Editing an antibody Fv against mosGCTL-7

The target was mosGCTL-7, a C-type lectin from Aedes aegypti: KKFFIPNLKANWHKAHEFCISLDMNMVSVESPKDHDELVQFVRKTDKFSNATRFWLGASDLAEEGVYTWVSSSRLMTFTNWAENEPSSTEAENCVEMIHNTYVNRIWTWNDIDCRGFKAYIVCEERQSIAQFR

The starting binder was an antibody Fv: VH: QVQLQQSGPRLVRPSQTLSLTCAISGDSIDSDEAYWSWIRQSPSRGLEWLGRTDGYSPGGNDYAVSVKSRITVNPDTSRNQFTLQLNSVTPEDTALYYCAREQKLIKTSGTFIAYWGQGTLVTVSS VL: QSALTQPASVSGSPGQSITISCTGTSSDVGYSNAVSWYQQHPDKAPKVLLYEVSKRPSGVSSRFSGSKSGNTASLTISGLQAEDQADYHCSSQASNGNQVFGGGTKLTVL

In silico complex, binder last:
């Protein structure tokens, strides 16, 4: 799977628009394999540090408490929430992945305000539609 | 892995400017997740936060009310360091000076001081 | 005014629990959960012990715990050890964005 992280931070909505403008999707993490592939990619970039935030392509904007991946509309089933996340507030609808050793958040997920916070944009290559058998 | 290394003169005359430098390794001064601050410690006043810079914005500094008229904290992104300038010093400015990295909290506004420099004892006397 | 009040000293015997208070105002300790505690051994820089009232950085023993009620934060050290003998400082971010510190507490282990 191919990833792209531009040299800019944006809010979740702008991150989604950015990936779409490149004919890509915001990243989905639907398995431990997806998680490991993303982490390995990020570790090799110059955006990686001990205090870094990355958007994931998931939100509960459509229905509070029900997270879906924006690119596929699939229900979130695999999760890697930080301790005590997601929070129970309706103001925090968008999902980020955090690597921050200063606050003991190691590749774990956080729900946060979609407009007011900025994080790195992570786009992934779109999958071609395969023929069904 | 973050290290803060301080340098600067240890003796300053009254009415002069106290100037200290803090070099950063293991992190970048322009991180969106941090502020870079100066704190001093004396027997009579304890720990006293002086001010901070966000590392990149000209208006991205905050200063303590007690020193606001005399203090400047200057980032230098090309050297990955920041400086303290404290003008018109008096003997009451004699203290152990620390530079520090403030880590922003995740869910709420605010910070805590994640790393401290080694300290520089500055004496202000004739 | 914005200075936080701590007891000047506390003491305890090995194995005991002790609590250090940090009292401010509604403009600092009562304003938000941006309350921190720092441990300082002689001739050393302070080191963060707790942040955000009760959160421990990696490597800090679970013997250290924190709480806050109203304008008062508390640091509790359980199972007191000789190595805990140090100065302890509380800090809060005030509503004006400045950090303010308590006067510090010297802990003596008897």
């Amino acid at each position: 799977k191919k990833f792209f992280i531009p040299n800019l931070k944006a809010n979740w909505h702008k991150a989604h628009e950015f990936c779409i403008s490149l004919d890509m999707n915001m990243v989905s993490v639907e398995s431990p394999k997806d998680h490991d592939e993303l982490v390995q990619f990020v570790r090799k970039t110059d955006k990686f540090s001990n205090a870094t935030r990355f958007w994931l392509g998931a939100s509960d904007l459509a229905e509070e408490g029900v997270y879906t991946w924006v690119s596929s509309s699939r229900l979130m089933t695999f999760t890697n929430w930080a301790e005590n996340e997601p929070s129970s507030t309706e103001a925090e609808n968008c999902v980020e992945m955090i690597h921050n050793t200063y606050v003991n958040r190691i590749w774990t997920w956080n729900d946060i305000d979609c407009r007011g916070f900025k994080a790195y944009i992570v786009c992934e290559e779109r999958q071609s539609i395969a023929q069904f058998r | 892995q973050v290290q803060l290394q301080q340098s600067g003169p240890r003796l300053v005359r009254p009415s002069q400017t106290l100037s200290l430098t803090c070099a950063i390794s293991g992190d970048s001064i322009d991180s969106d997740e941090a502020y870079w601050s100066w704190i001093r410690q004396s027997p009579s006043r304890g720990l006293e936060w002086l001010g901070r810079t966000d590392g990149y914005s000209p208006g991205g500094n905050d200063y303590a009310v007690s020193v606001k008229s005399r203090i400047t904290v200057n980032p230098d992104t090309s050297r990955n360091q920041f400086t303290l300038q404290l003008n018109s010093v008096t003997p009451e400015d004699t203290a152990l000076y620390y530079c520090a990295r403030e880590q922003k909290l995740i869910k709420t506004s605010g910070t805590f001081i994640a790393y401290w420099g080694q300290g520089t004892l500055v004496t202000v006397s004739s | 005014q914005s200075a936080l009040t701590q007891p000047a000293s506390v003491s305890g015997s090995p194995g005991q629990s002790i609590t250090i208070s940090c009292t401010g105002t509604s403009s600092d300790v009562g304003y938000s959960n941006a309350v921190s505690w720092y441990q300082q051994h002689p001739d050393k820089a302070p080191k963060v012990l707790l942040y955000e009232v009760s959160k421990r950085p990696s490597g800090v023993s679970s013997r250290f715990s924190g709480s806050k009620s109203g304008n008062t934060a508390s640091l509790t050290i359980s199972g007191l050890q000789a190595e805990d003998q140090a100065d302890y400082h509380c800090s809060s971010q005030a509503s004006n964005g400045n950090q303010v510190f308590g006067g510090g507490t010297k802990l003596t282990v008897l």

Binder residues are marked HC (heavy chain) or LC (light chain), and unmarked residues belong to the target. Numbering is sequential along each chain. All structures and binding effects described here were predicted by computation, and none was measured.

The site centred on a target loop bearing Tyr102 and Val103. Several heavy-chain side chains surrounded Tyr102, while both chains met Val103. Elsewhere, HC Asp32 and HC Glu33 formed salt bridges with Lys9 and Arg53, respectively, and HC Lys107 engaged an acidic cluster of Glu85, Glu92 and Asp111. Each candidate was made from the template, the best design up to that point.

1. The first candidate carried HC S31R, replacing a CDR-H1 serine that had no lasting contact with the target. Once it was introduced, predicted binding became weaker, and the template stayed unchanged. The arginine lay against Ser49 and hydrogen-bonded to the Asp46 backbone, gains that did not explain the result.

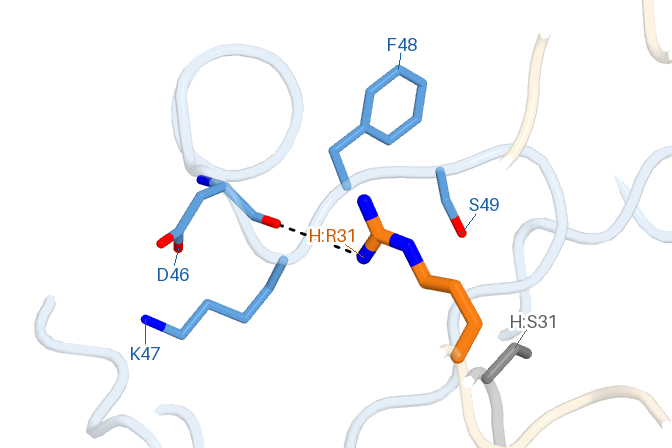
HC S31R is shown near Asp46 and Ser49, with the old side chain gray, the new one orange and target residues blue. In every panel, a dashed line is a polar contact in that particular model; the text counts only contacts that most of the models share.

2. HC R101W/Y115M changed two CDR-H3 residues that rested against Tyr102. The binder bearing them was predicted to hold the target better than the template, and took its place. The tryptophan still met Tyr102, the methionine only grazed it, and HC Ala114 came into contact with it. A nonpolar neighbour may have suited the ring better than arginine, but neither edit could be credited alone.

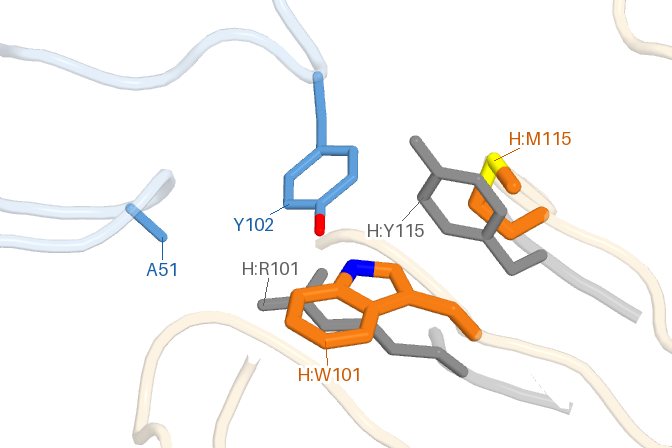
HC R101W/Y115M is shown with Ala51 and Tyr102.

3. HC F112L/LC P57L replaced a CDR-H3 phenylalanine lying against Val103 and a CDR-L2 proline that brushed Asn104. Introducing the pair sharply lowered predicted affinity, and it was discarded. HC Leu112 scarcely reached Val103, although LC Leu57 met Tyr102 and Val103. HC Glu33 switched from Arg53 to Lys9, and LC Arg56 lost its backbone hydrogen bond to Asn104. The new packing apparently could not offset these losses.

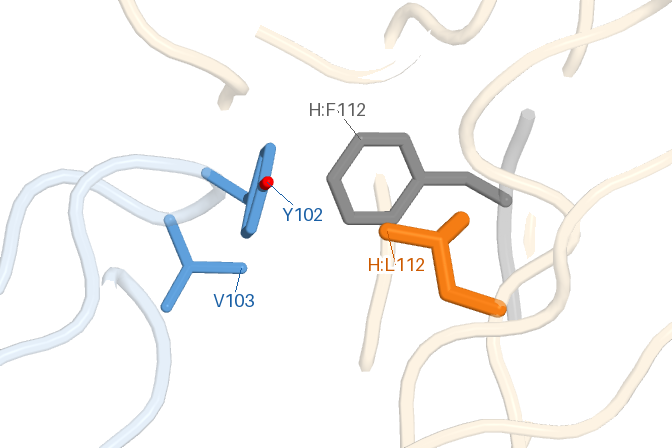
HC F112L is shown with Tyr102 and Val103.

4. HC W101N/Q103D put short polar side chains at two CDR-H3 positions touching Tyr102. For this binder, the edits greatly hindered modelled binding and were dropped. The candidate could not be placed reliably on the target, so its contacts were unknown. Removing nonpolar surface while adding charge beside an aromatic ring was a plausible cause.

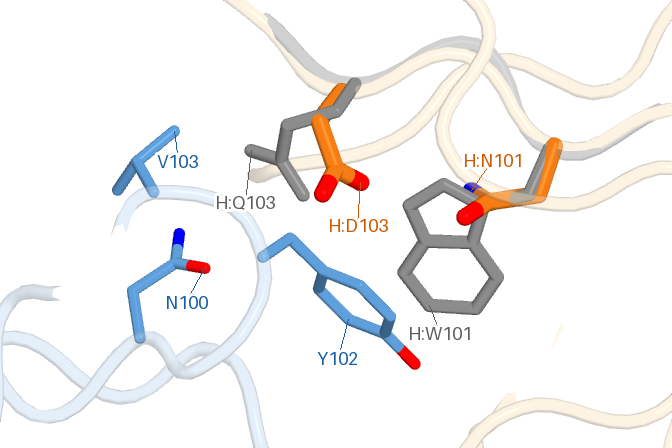
HC W101N/Q103D is laid onto the template's pose beside Asn100, Tyr102 and Val103.

5. HC Q103L/LC Y51N replaced the glutamine beside Tyr102 and a framework tyrosine that lay against Val103 and hydrogen-bonded to its backbone. Versus the template, this variant was expected to be much the weaker binder, and it was set aside. The leucine still touched Tyr102, but the asparagine made no stable contact. That pointed to the missing tyrosine, without separating the two edits.

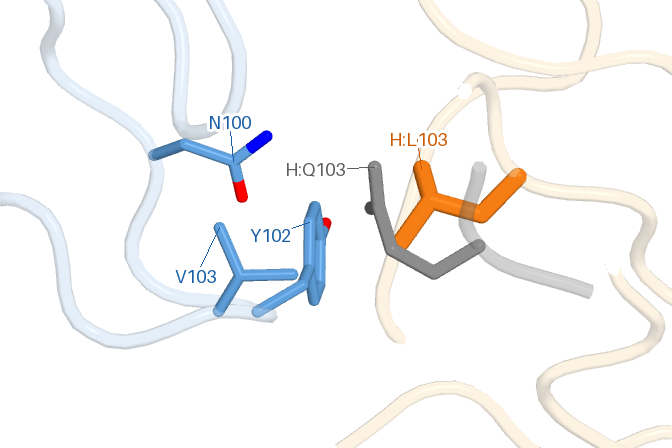
HC Q103L is shown with Asn100, Tyr102 and Val103.

6. HC I106V/A114D altered CDR-H3, where the isoleucine touched Ile98 and Val103 and the alanine touched Tyr102. The pair amounted to a large downgrade in predicted binding and was not kept. No dependable model of the complex emerged. Valine may have underfilled a hydrophobic contact, or aspartate may have been costly to bury beside Tyr102.

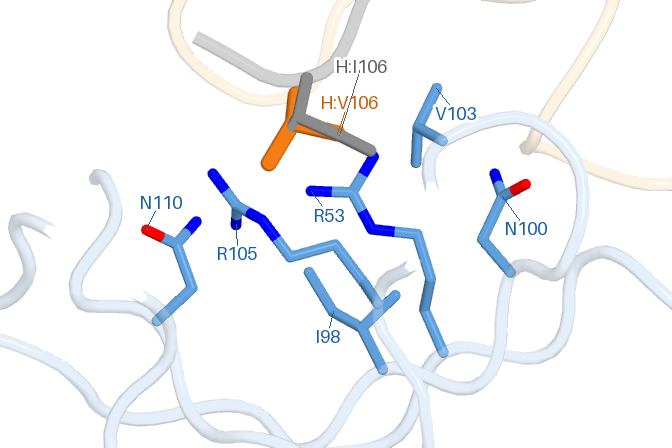
HC I106V is shown with Arg53, Ile98 and Val103.

7. LC Y51T changed only the framework tyrosine that held Val103. With this edit in place, the Fv became a weaker binder in the prediction, and the template stood. Threonine made no persistent contact, probably because it was too short. Arg53 also exchanged its salt bridge with HC Glu33 for hydrogen bonds to the CDR-H3 backbone, and HC Val2 left Tyr102.

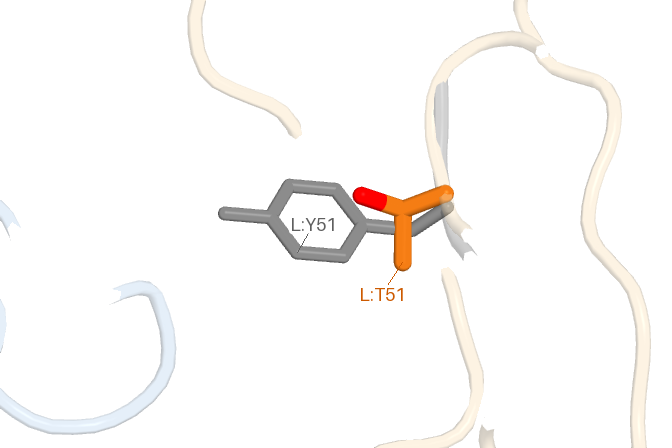
LC Y51T is shown with the template laid onto the new pose and no target residue close enough to draw.

8. LC Y51K replaced the same tyrosine at Val103 with a long, positively charged side chain. The resulting binder was computed to stick far worse than the template and was rejected. Its position on the target was uncertain. Like asparagine and threonine, lysine lacked the ring and outlying hydroxyl that seemed to let tyrosine pack and hydrogen-bond at once.

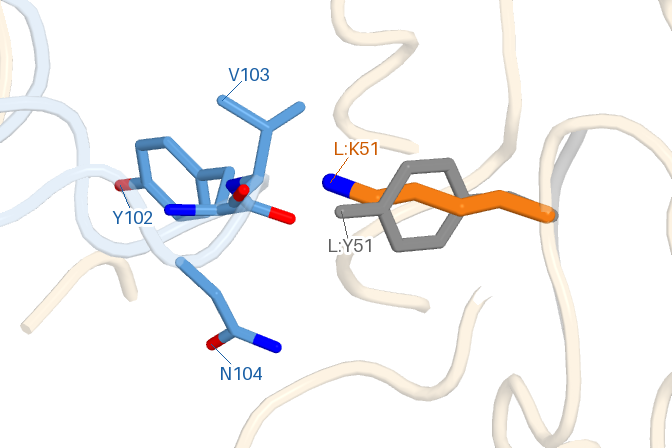
LC Y51K is laid onto the template's pose beside Tyr102, Val103 and Asn104.

9. HC W101L exchanged the tryptophan against Tyr102 for a smaller, aliphatic residue. Introducing it raised predicted affinity, and this candidate became the template. Leucine preserved the contact, while the HC Ile106 backbone gained a hydrogen bond to Arg53 and HC Lys107 settled against Glu92. A compact hydrophobic side chain may have let CDR-H3 seat better.

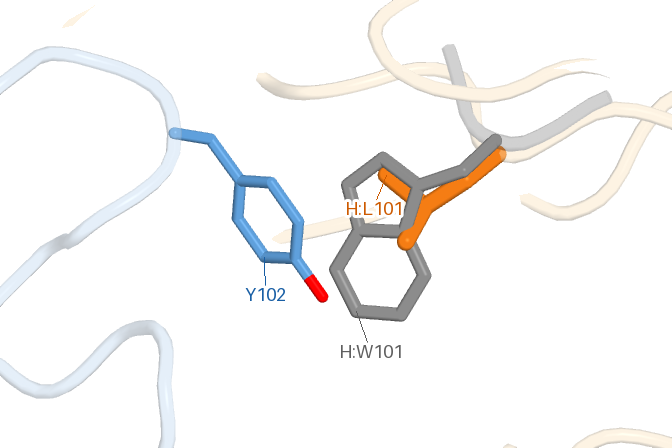
HC W101L is shown with Tyr102.

10. HC Q103Y/LC K55W replaced the glutamine touching Tyr102 and a CDR-L2 lysine close to the likewise positive Arg105. Together they severely hindered predicted binding, and neither was retained. The tyrosine met Ala51 and Tyr102, hydrogen-bonding to the latter, and the tryptophan lay against Asn84 and Arg105. However, HC Leu101 lost Tyr102, and HC Glu33 lost its salt bridge to Arg53. The added bulk may have displaced more valuable contacts.

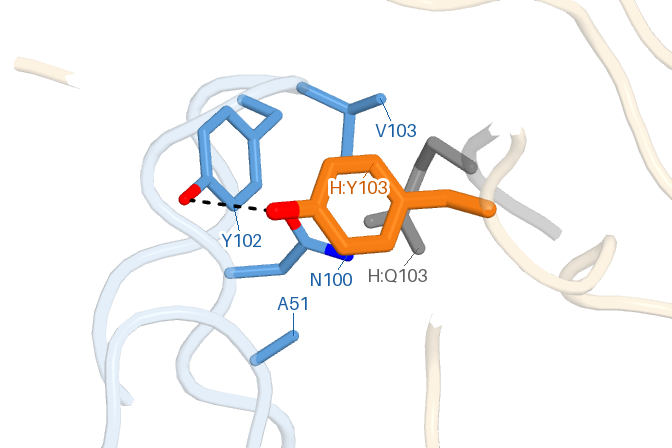
HC Q103Y is shown with Ala51, Asn100, Tyr102 and Val103.

11. HC I106Y enlarged the residue that touched Ile98 and Val103 and bonded to Arg53 through its backbone. Compared with the template, the variant was predicted to be a far weaker binder and was dropped. Tyrosine kept the hydrophobic contacts, lay against Arg53 and hydrogen-bonded to Asn100, while HC Asp27 lost a hydrogen bond to Asn50. The contacts did not readily explain so large a decline.

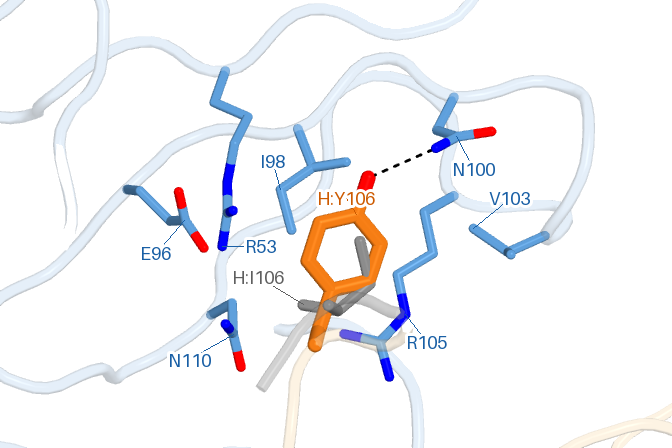
HC I106Y is shown with Arg53, Ile98, Asn100 and Val103.

12. HC D27I removed a CDR-H1 aspartate that hydrogen-bonded to Asn50 and Tyr102. It was a major downgrade to computed binding, so the aspartate stayed. Isoleucine merely skimmed Ser49 and Ala51, and the backbone bonds from HC Gly26 to Asn50 and from HC Ile106 to Arg53 disappeared. The carboxylate had probably anchored CDR-H1 in a way that a hydrocarbon could not.

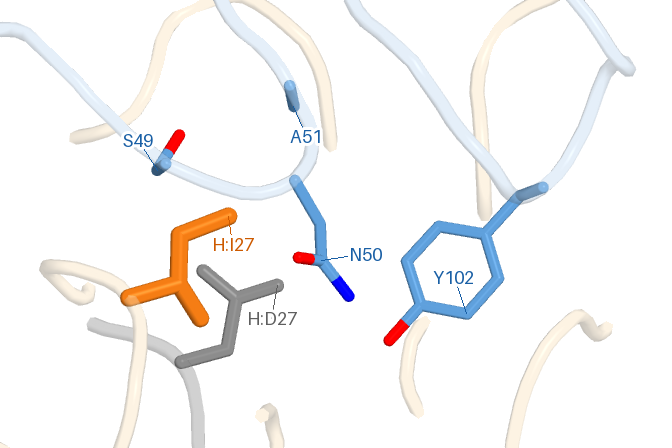
HC D27I is shown with Ser49, Asn50, Ala51 and Tyr102.

13. HC S31R was tried again, now on a template whose serine lightly touched Ala51. Once it was introduced, the Fv was predicted to bind more tightly, and it became the template. Arginine lay against Ser49, this time without bonding to Asp46. HC Asp32 lost its packing against Lys9, and HC Lys107 lost a hydrogen bond to Ser87. These contacts left the gain unexplained, but the reversal from candidate 1 suggested a dependence on the intervening CDR-H3 edits.

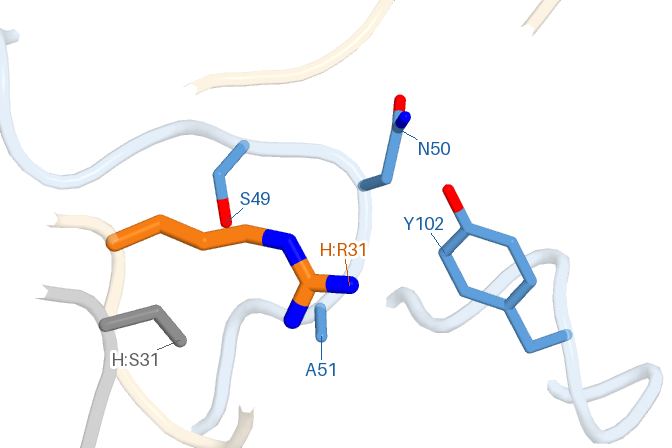
HC S31R is shown with Ser49, Asn50, Ala51 and Tyr102.

14. LC S58G removed the side chain of a CDR-L2 serine whose backbone hydrogen-bonded to Asn104. The binder bearing it was expected to stick about as well as the template, which was retained. Glycine made the same backbone bond, so the serine side chain probably contributed little.

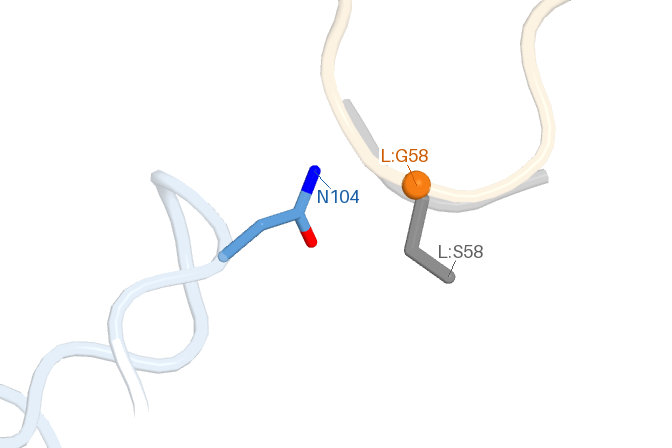
LC S58G is shown with Asn104.

The best design was candidate 13, which carried HC S31R/R101L/Y115M and was predicted to bind far better than the starting Fv, with a confidently modelled interface: VH: QVQLQQSGPRLVRPSQTLSLTCAISGDSIDRDEAYWSWIRQSPSRGLEWLGRTDGYSPGGNDYAVSVKSRITVNPDTSRNQFTLQLNSVTPEDTALYYCALEQKLIKTSGTFIAMWGQGTLVTVSS VL: QSALTQPASVSGSPGQSITISCTGTSSDVGYSNAVSWYQQHPDKAPKVLLYEVSKRPSGVSSRFSGSKSGNTASLTISGLQAEDQADYHCSSQASNGNQVFGGGTKLTVL

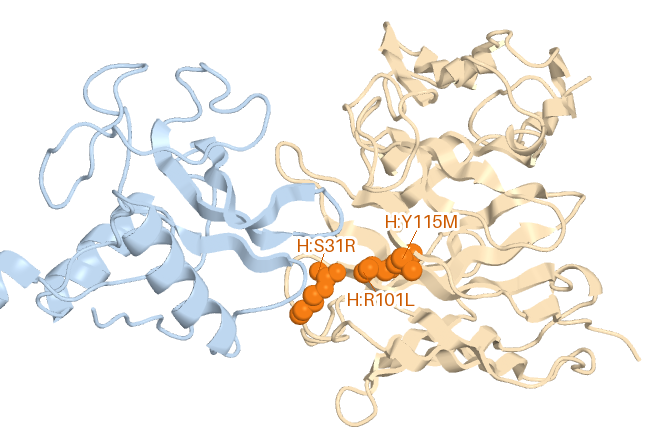
The final complex is shown with the target pale blue, the binder pale orange and the side chains changed by HC S31R/R101L/Y115M as orange spheres.

Overall, the predictions favored a close, largely nonpolar enclosure for Tyr102 and Val103. Beside Tyr102, leucine was the best residue tried at HC 101, accompanied by HC Gln103 and HC Ala114. Against Val103, they favored isoleucine at HC 106 and tyrosine at LC 51, accompanied by HC Phe112. The evidence for HC 103, 112, 114 and 115 came only from paired edits.

Around this core, the favored design kept a hydrogen-bonding aspartate at HC 27 and backbone bonds from CDR-L2 to Asn104. It also matched target charges with HC Asp32, HC Glu33 and HC Lys107, although these were never edited. Arginine at HC 31 helped predicted binding only in the later template. The predictions argued against replacing LC Tyr51, making HC 27 hydrophobic or placing a bulky ring at HC 106, and, less certainly, against adding aspartate or bulk to CDR-H3 positions beside Tyr102.